# Mutating an antibody Fv against UPF0102 protein HN659_05780

The target is UPF0102 protein HN659_05780 from Gammaproteobacteria: MTTQEAGRQAEARAENFLLKKGFSTVNRNYSWKTGEIDLIMEKKDLLVFVEVRLRQNSDYGSGADSVTYSKQTKIINTAKRYLQTSGHKWKSYRFDVVSIGKQIDWIPGAFTLD

The starting Fv, numbered sequentially along each chain: VH: DVQLQESGPSLVKPSQTLSLTCSVTGDSVSRNYWSWIRKFPGNRLEYMGYVESNGNAYYNPSLKSRISITRDTSKNQYYLDLNSVTTEDTATYYCANLQDGYWGQGTLVTVSA VL: DIVLTQSPATLSVTPGNSVSLSCRASQSIRASLHWYQQKSHESPRLLIKYADESVSGIPSRFRGRGRGTRFRLSINSVETEDFGMYFCQQDSSILDTFGGGTKLEIK

Backbone model:
């Protein structure tokens, strides 16, 4: 299985996980000059920008599923572009991280604009 | 392995259109973001705009009524047209892909009667 | 527009010494700050991306730091080839902007 196939499978697993949590998919793999966003999901008036991470090792639980500050910056800049071009239909938004491994770790609100 | 090269006139008269070509090798102008930047006498850099993979362009608002950035995917080139130039448009013009840090060598364009 | 202010305008240094160049943004750009070197008659050369990310082929003596509105480029043990202009650039919004530059010259 190629790295690209593994990444696509991880995104599909994250998407299905969030669908079961009551979210709906708005966009996949949205990109702009500043970067890309793996999934954009919505629930009620909440729009969620999702970074999907694939863990290949067993989870000995370092807790270090954090997204670097530079990666957060890329995601935030790209999300701002999405909001600018998509019309403003949501009351709030959030940035989530979903780590895929033997189990799924979902971190709602993993980082903010500030 | 990606190379950009500017070409075009080095002297343009006021009120004319400045037209430059950027030839790209090692990547395709149908992908990514392709920019024009200029450096004025005195080392001030100004971002002029870009063209992206779908052919859409963004222009610096200070130039919006005068600037056009287009591409030709069959020649793997993209272009700058700057209308109604004045002596204040005298600068070294660069084509660039800023995301990966690739720049052409630059071409000095003098606007003079 | 996001204004980038570089200081000092000119920095004189003896080779072997270390220096730090400053770039300040008029509003938060988080980590969207990049550093370039430009020597006479050459194109800008990317040194650091996203405030502190290394670029392949750039000597490790170049290091960036900062976030938000305040950023620095450090050059440890300046070499004779390091003299020239240094620019910061931001891409946090659709309109990219550049700082006015710092000239690094031999003392």
């Amino acid at each position: 299985m190629t790295t690209q196939e593994a990444g696509r499978q991880a995104e599909a697993r994250a998407e299905n996980f969030l669908l079961k949590k009551g979210f709906s998919t708005v966009n996949r793999n949205y990109s702009w000059k500043t970067g890309e966003i793996d999934l954009i999901m919505e629930k009620k008036d909440l729009l969620v920008f999702v970074e999907v991470r694939l863990r290949q090792n067993s989870d000995y639980g370092s807790g270090a599923d954090s997204v670097t500050y530079s990666k957060q910056t890329k995601i935030i800049n790209t999300a701002k572009r999405y909001l600018q071009t998509s019309g403003h239909k949501w009351k709030s938004y959030r940035f989530d991280v979903v780590s895929i491994g033997k189990q799924i770790d979902w971190i709602p609100g993993a980082f903010t604009l500030d | 392995d990606v190379q950009l090269q500017e070409s075009g006139p080095s002297l343009v008269k006021p009120s004319q259109t400045l037209s430059l070509t950027c030839s790209v090798t090692g990547d395709s102008v149908s992908r990514n973001y392709w920019s024009w930047i200029r450096k004025f006498p005195g080392n001030r850099l100004e971002y002029m705009g870009y063209v992206e993979s779908n052919g859409n362009a963004y222009y610096n608002p200070s130039l919006k009524s005068r600037i056009s950035i287009t591409r030709d995917t069959s020649k793997n080139q993209y272009y700058l047209d700057l209308n109604s130039v004045t002596t204040e448009d005298t600068a070294t013009y660069y084509c660039a892909n800023l995301q990966d840090g690739y720049w052409g060598q630059g071409t000095l364009v003098t606007v003079s009667a | 527009d996001i204004v980038l202010t570089q200081s000092p305008a000119t920095l004189s240094v003896t080779p072997g010494n270390s220096v730090s160049l400053s770039c300040r943004a008029s509003q938060s750009i988080r980590a969207s700050l990049h550093w370039y070197q430009q020597k006479s008659h050459e194109s800008p050369r990317l040194l650091i991306k996203y405030a502190d990310e290394s670029v392949s082929g750039i000597p490790s003596r170049f290091r960036g730091r900062g976030r938000g509105t305040r950023f620095r480029l450090s050059i440890n043990s300046v070499e004779t080839e390091d003299f020239g202009m240094y620019f910061c650039q931001q891409d946090s919004s659709i309109l990219d902007t550049f700082g006015g530059g710092t000239k690094l010259e031999i003392k």

All structures and outcomes here are computed predictions of the interface, not measurements.

## Trial 1

The mutation is S to Q at position 32 of VL, in CDR-L1, where the serine hydrogen-bonds to target N77. Modelled with the target, the variant seems a far weaker binder than the starting design, our initial reference. No reliable pose emerges, perhaps because glutamine is too long for this spot.

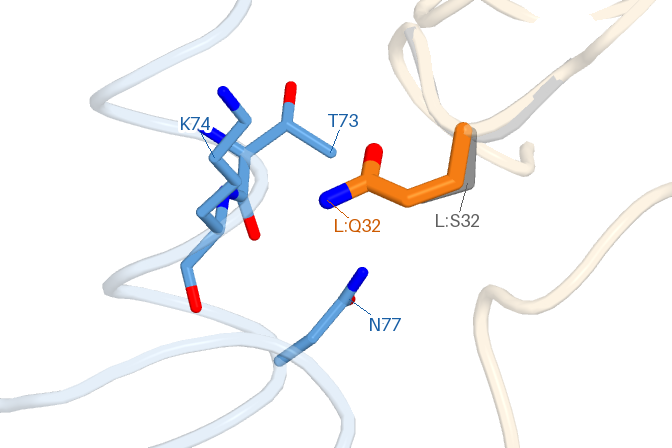
VL S to Q at position 32, overlaid on the reference pose near target T73, K74 and N77, with the old side chain gray, the new orange and target residues blue. These views use one predicted model apiece and draw its polar contacts as dashes; the text counts only contacts that most of the models share.

## Trial 2

In CDR-L3, VL I94 rests against target W32. With I to A at position 94, the binder is predicted to outperform the reference, and it becomes the new one. Alanine still reaches W32, and the backbones of VL S93 and A94 now hydrogen-bond to target K33. The smaller side chain probably lets the loop settle closer.

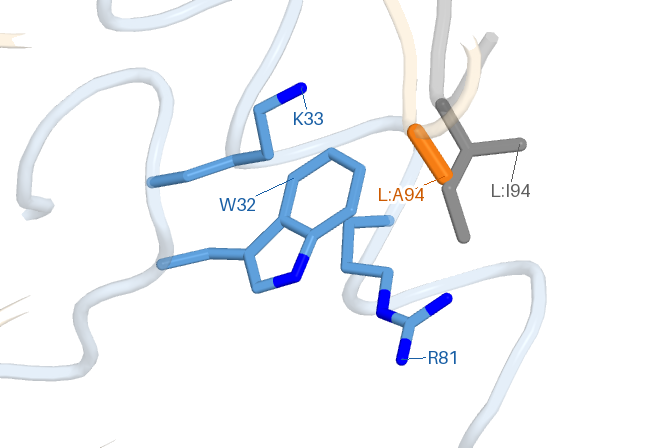
VL I to A at position 94, with target W32, K33 and R81.

## Trial 3

VH Y33, in CDR-H1, lies against target W32 and K33 and hydrogen-bonds to the K33 backbone. Y to F at position 33 is thought to leave the Fv about as able to bind, so the reference stays. The packing survives without the hydrogen bond, suggesting that the hydroxyl adds little.

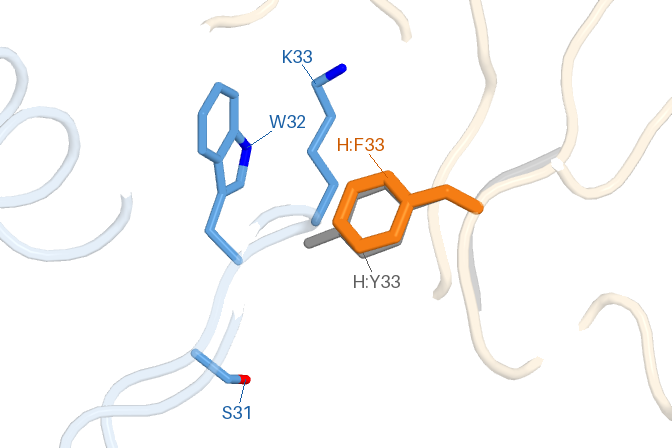
VH Y to F at position 33, with target S31, W32 and K33.

## Trial 4

S to Q at position 32 of VL returns, now alongside VL A94, again replacing the partner of target N77. Predicted recognition is far poorer than in the reference. The pose is again uncertain, so the altered CDR-L3 apparently does nothing to accommodate glutamine.

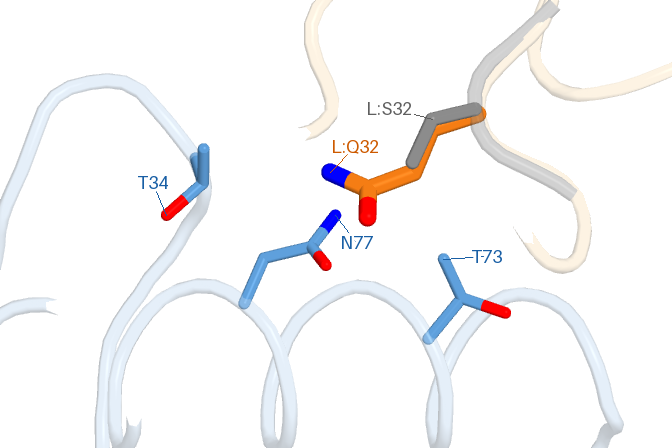
VL S to Q at position 32, overlaid on the reference pose near target T34, T73 and N77.

## Trial 5

VL takes Y to S at position 50, E to D at position 53 and A to G at position 94. In CDR-L2, Y50 covers target S70 and K74, and E53 hydrogen-bonds to S70; A94 meets target W32 and K33. The modelled variant appears to bind far more weakly.

The Fv docks differently: VL S50 hydrogen-bonds to the backbone of target Q84 and VL D53 to target H88, while VL G94 only grazes target K33. Trimming all these side chains may remove the surface that held the original pose, though no single mutation can be blamed.

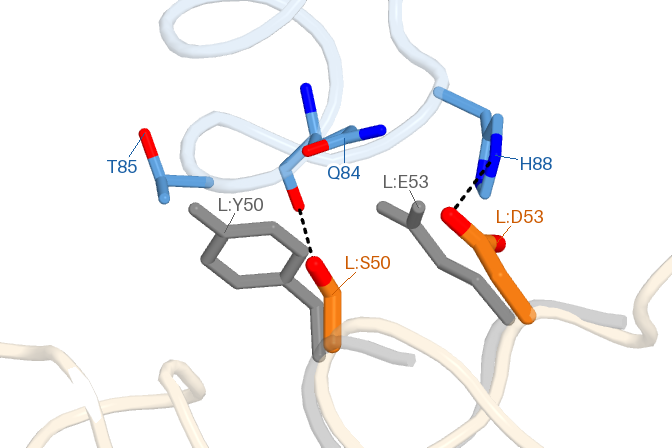
VL Y to S at position 50 and E to D at position 53, with the reference overlaid on the variant's pose near target Q84, T85 and H88.

## Trial 6

VL I29, in CDR-L1, only brushes target T73. With I to Q at position 29, the binder is expected to roughly match the reference, which stands. Glutamine makes the same glancing contact, so this side chain probably contributes little to the interface.

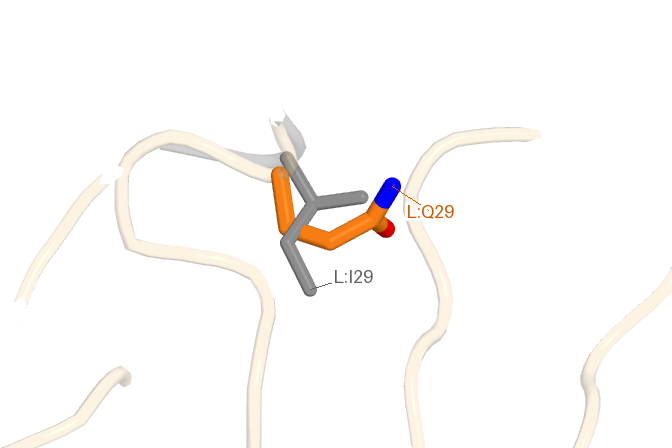
VL I to Q at position 29, with no target residue near enough to draw.

## Trial 7

This trial combines Y to G at position 33 of VH with R to K at position 30 and S to W at position 93 of VL. VH Y33 sits on target W32 and K33, and the VL S93 backbone bonds to K33. VL R30 lies across target Y69, T73 and I76, hydrogen-bonds to Q72, T73 and the L113 backbone, and forms a salt bridge with D114. The combination is predicted to leave the Fv far less able to bind.

VH G33 has no lasting contact, VL W93 meets target K80 instead, and VL A94 loses target W32 and K33. VL K30 keeps its packing but hydrogen-bonds only to the target D114 backbone. VH Y50 gains target W32 and VH E52 pairs with target R81, apparently without compensating. The weakened hold around W32 is a plausible cause, but the mutations cannot be separated.

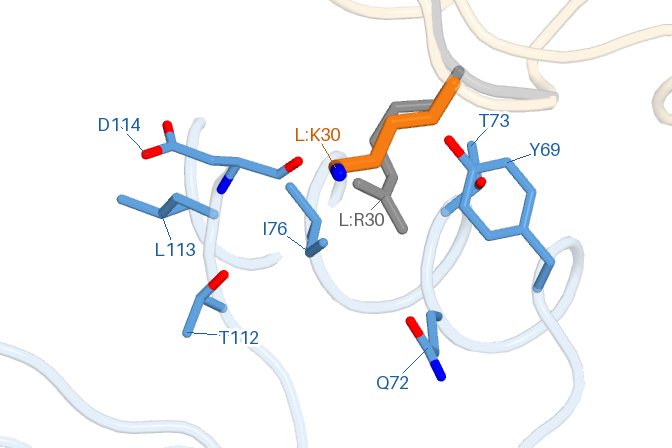
VL R to K at position 30, with target Y69, T73, I76 and D114 among the residues drawn.

## Trial 8

VL receives R to K at position 30, S to T at position 32 and Y to D at position 50. The old residues all engage a target helix: R30 around Y69, T73 and I76, S32 at N77, and Y50 at S70 and K74. Computed recognition is far poorer than in the reference. No dependable pose is found; crowding at position 32 or losing the ring at 50 could each contribute.

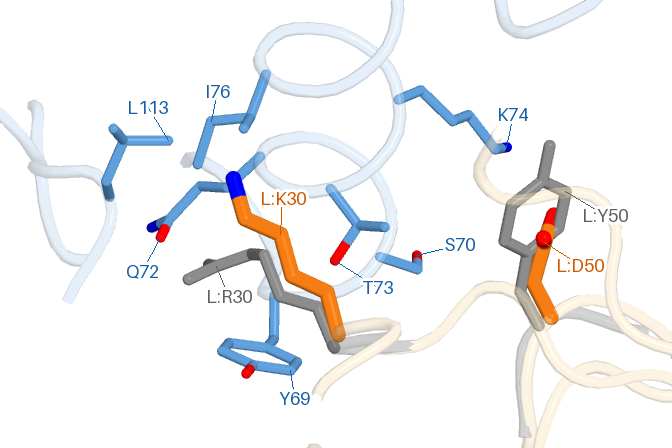
VL R to K at position 30 and Y to D at position 50, overlaid on the reference pose near target Y69, S70, T73 and K74.

## Trial 9

R to M at position 30 of VL replaces the arginine that spans target Y69, T73 and I76 and makes polar contacts with Q72, T73, L113 and D114. In the model, the variant is seemingly a stronger binder, and it becomes the reference.

Methionine keeps the packing and gives up every polar contact. The patch is largely hydrophobic, so a flexible nonpolar chain probably covers it without the cost of stripping water from a charge.

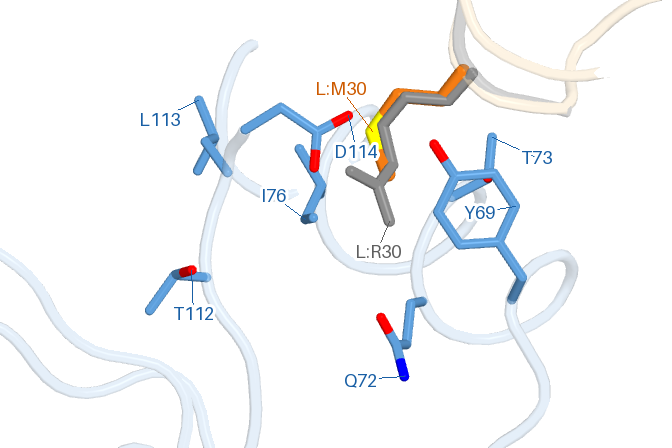
VL R to M at position 30, with target Y69, Q72, T73, I76 and the T112 to D114 stretch.

## Trial 10

Here Y to F at position 33 of VH joins M to R at position 30 and A to V at position 94 of VL. VH Y33 and VL A94 contact target W32 and K33, while VL M30 covers target Y69, T73 and I76. With these in place, the binder is predicted to underperform the reference.

VH F33 keeps its packing, and VL R30 regains hydrogen bonds to target T73 and L113. VL V94 touches target W32 but loses the backbone bond to K33. Since F33 was neutral alone, the likelier causes are the restored arginine and the branched valine.

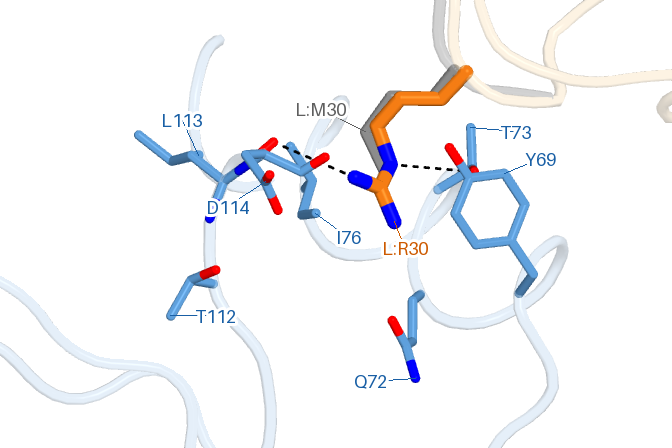
VL M to R at position 30, with target Y69, Q72, T73, I76 and the T112 to D114 stretch.

## Trial 11

VL S93 hydrogen-bonds through its backbone to target K33. S to N at position 93 is thought to leave binding about the same, and the reference is unchanged. Asparagine keeps the bond, as one might expect of a main-chain contact.

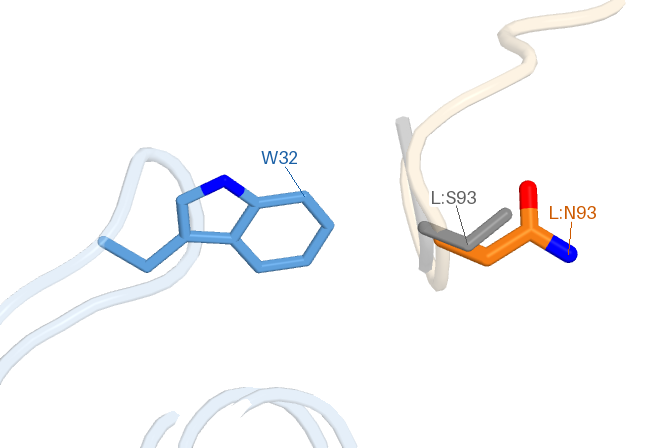
VL S to N at position 93, with target W32.

## Trial 12

D to N at position 91 of VL removes a CDR-L3 charge that only skims target T34. Predicted recognition is about equal to that of the reference, which stays. N91 lightly touches target T34 and N77. Elsewhere, VL E53 gains a salt bridge to target K74 and VH Y33 loses its bond to the target K33 backbone. The charge at 91 seems dispensable.

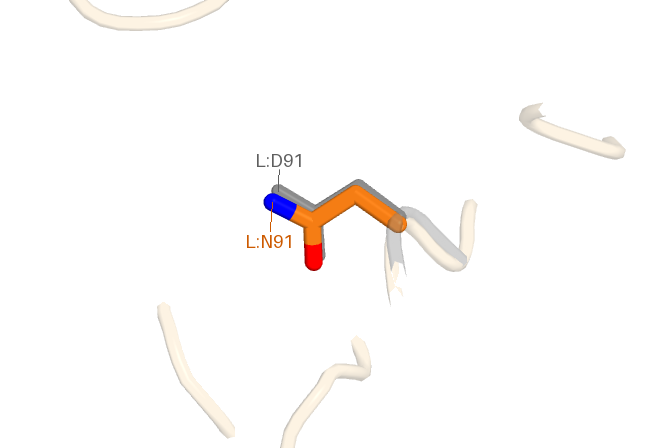
VL D to N at position 91, with no target residue in drawing range.

## Trial 13

The mutations are Y to I at position 33 of VH, and A to L at position 31 and A to E at position 94 of VL. VH Y33 and VL A94 meet target W32 and K33; VL A31 tucks against target Y69 and T73, its backbone bonded to T73. The modelled variant seems a far weaker binder and has no trustworthy pose. Losing the ring or enlarging either alanine could be responsible.

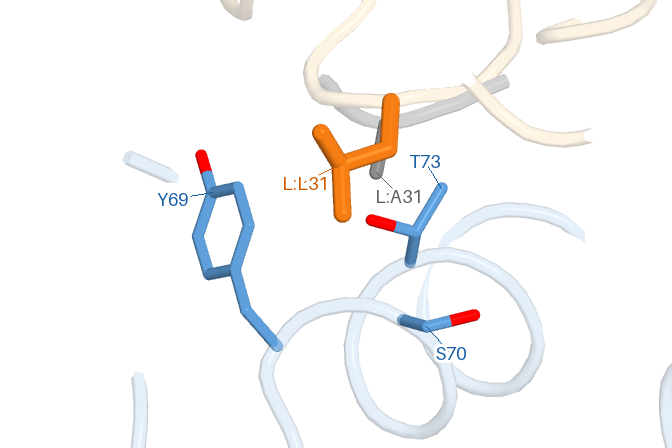
VL A to L at position 31, with target Y69, S70 and T73.

## Trial 14

S to L at position 32 of VL puts a nonpolar residue where serine bonds to target N77. With it, the binder is expected to fall far short of the reference. The pose is unresolved, as with glutamine. Polar and nonpolar replacements both fare badly, which suggests that size is the limit.

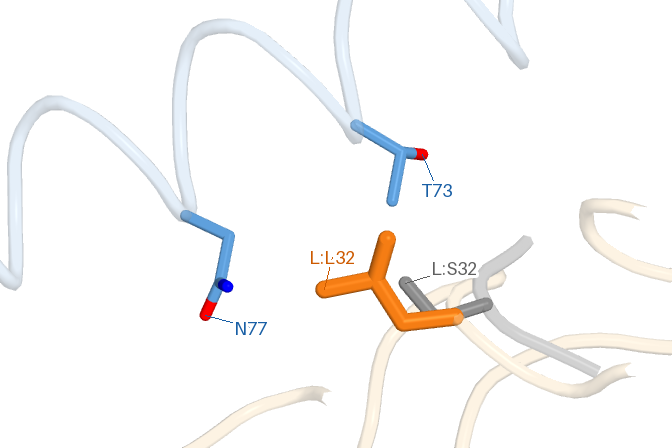
VL S to L at position 32, with target T73 and N77.

## Trial 15

VH N54, in CDR-H2, makes no persistent contact with the target. N to K at position 54 is predicted to leave the Fv about as able to bind, so the reference holds. The lysine finds no partner either.

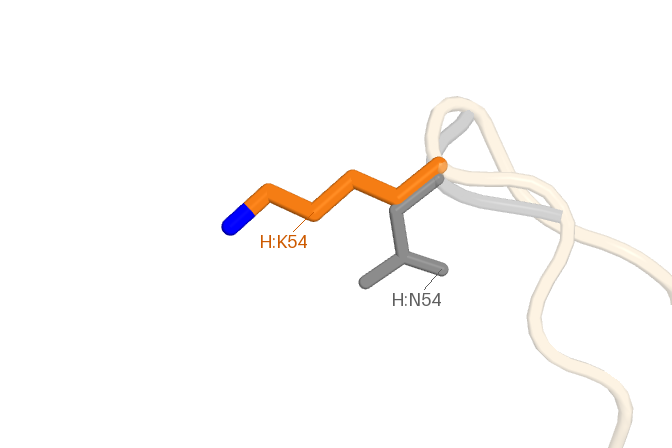
VH N to K at position 54, with no target residue near enough to show.

## Trial 16

Y to M at position 33 of VH replaces the ring lying against target W32 and K33. Computed recognition is far poorer than in the reference. Methionine still touches both residues and loses only the hydrogen bond that phenylalanine also lacked, so the contacts alone do not explain the drop. A flat, rigid aromatic ring is probably what matters.

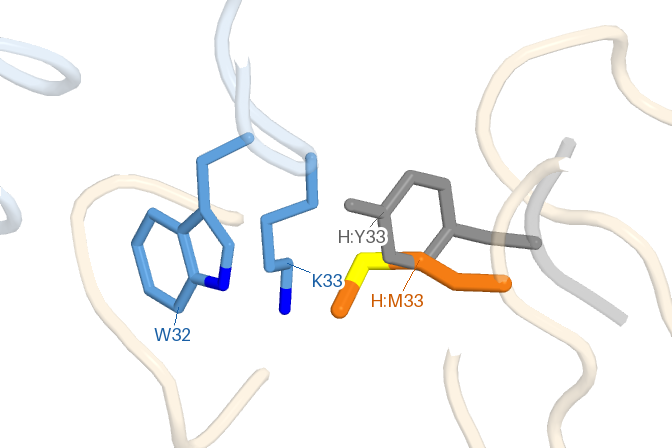
VH Y to M at position 33, with target W32 and K33.

## Trial 17

S to L at position 53 of VH changes a CDR-H2 residue with no consistent target contact. Modelled in the complex, the variant seems no different as a binder, and the reference remains. Leucine also stays clear of the target.

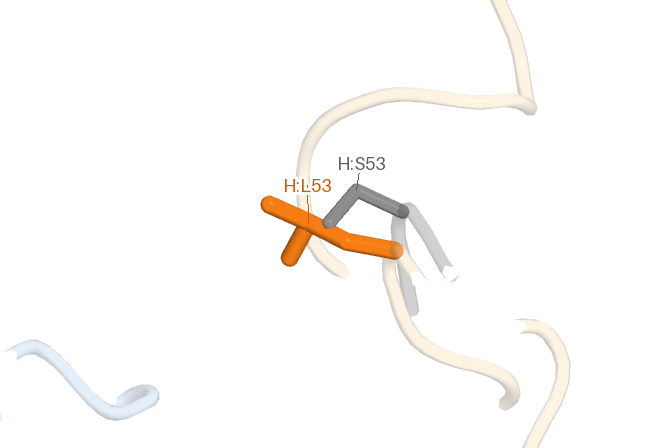
VH S to L at position 53, with no target residue close enough to draw.

## Trial 18

This trial joins N to K at position 56 and Y to E at position 58 of VH with S to N at position 93 of VL. Neither CDR-H2 residue has a stable target contact, while the VL S93 backbone bonds to target K33. With these in place, the binder is predicted to outperform the reference and replaces it.

VH E58 forms a salt bridge with target R81, and VH K56 finds no partner. VL N93 keeps its backbone bond to target K33, although VL A94 loses its own. N93 was neutral alone, so the salt bridge is a plausible explanation, but the VH mutations were never tried separately.

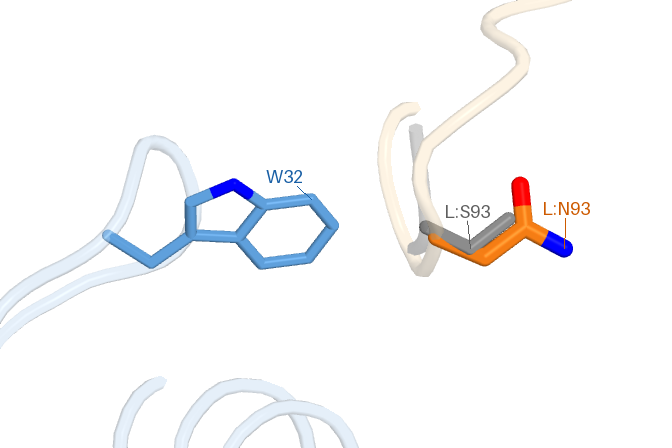
VL S to N at position 93, with target W32.

## The resulting design

The best design overall is that of trial 18: VH: DVQLQESGPSLVKPSQTLSLTCSVTGDSVSRNYWSWIRKFPGNRLEYMGYVESNGKAEYNPSLKSRISITRDTSKNQYYLDLNSVTTEDTATYYCANLQDGYWGQGTLVTVSA VL: DIVLTQSPATLSVTPGNSVSLSCRASQSIMASLHWYQQKSHESPRLLIKYADESVSGIPSRFRGRGRGTRFRLSINSVETEDFGMYFCQQDSNALDTFGGGTKLEIK

It carries VH K56 and E58 and VL M30, N93 and A94. Its modelled interface is confident, and it is predicted to bind far better than the starting Fv.

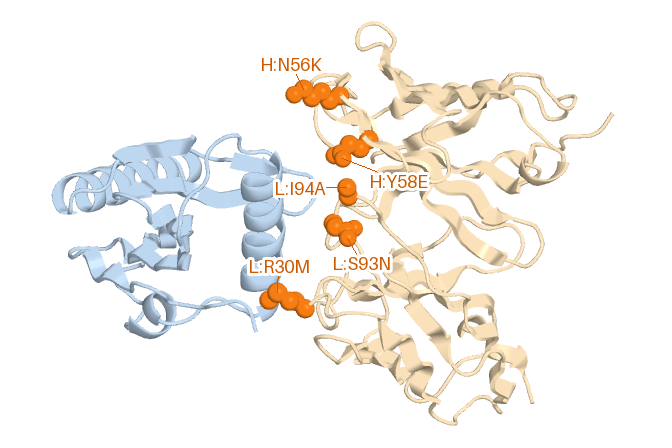
The whole final complex, with the target pale blue, the binder pale orange and side chains that differ from the start as orange spheres.

## What the target wants

Along the target helix from Y69 to N77, the predictions favor nonpolar methionine at VL 30 over Y69, T73 and I76, and a small serine at VL 32 facing N77. VL A31, Y50 and E53 complete this surface, with framework R67 against target Y69, though none was tested alone.

Around target W32 and K33, they favor an aromatic ring at VH 33 and alanine at VL 94, with the CDR-L3 backbone close enough to bond to K33. VH Y50 contacts both target residues, and VL D96 pairs with K33. An acid at VH 58 may add a useful link to target R81.

The models argue against larger residues at VL 32, losing the ring at VH 33, and restoring arginine at VL 30 or branched side chains at VL 94. The single changes tried at VL 29, 91 and 93 and VH 53 and 54 make little predicted difference.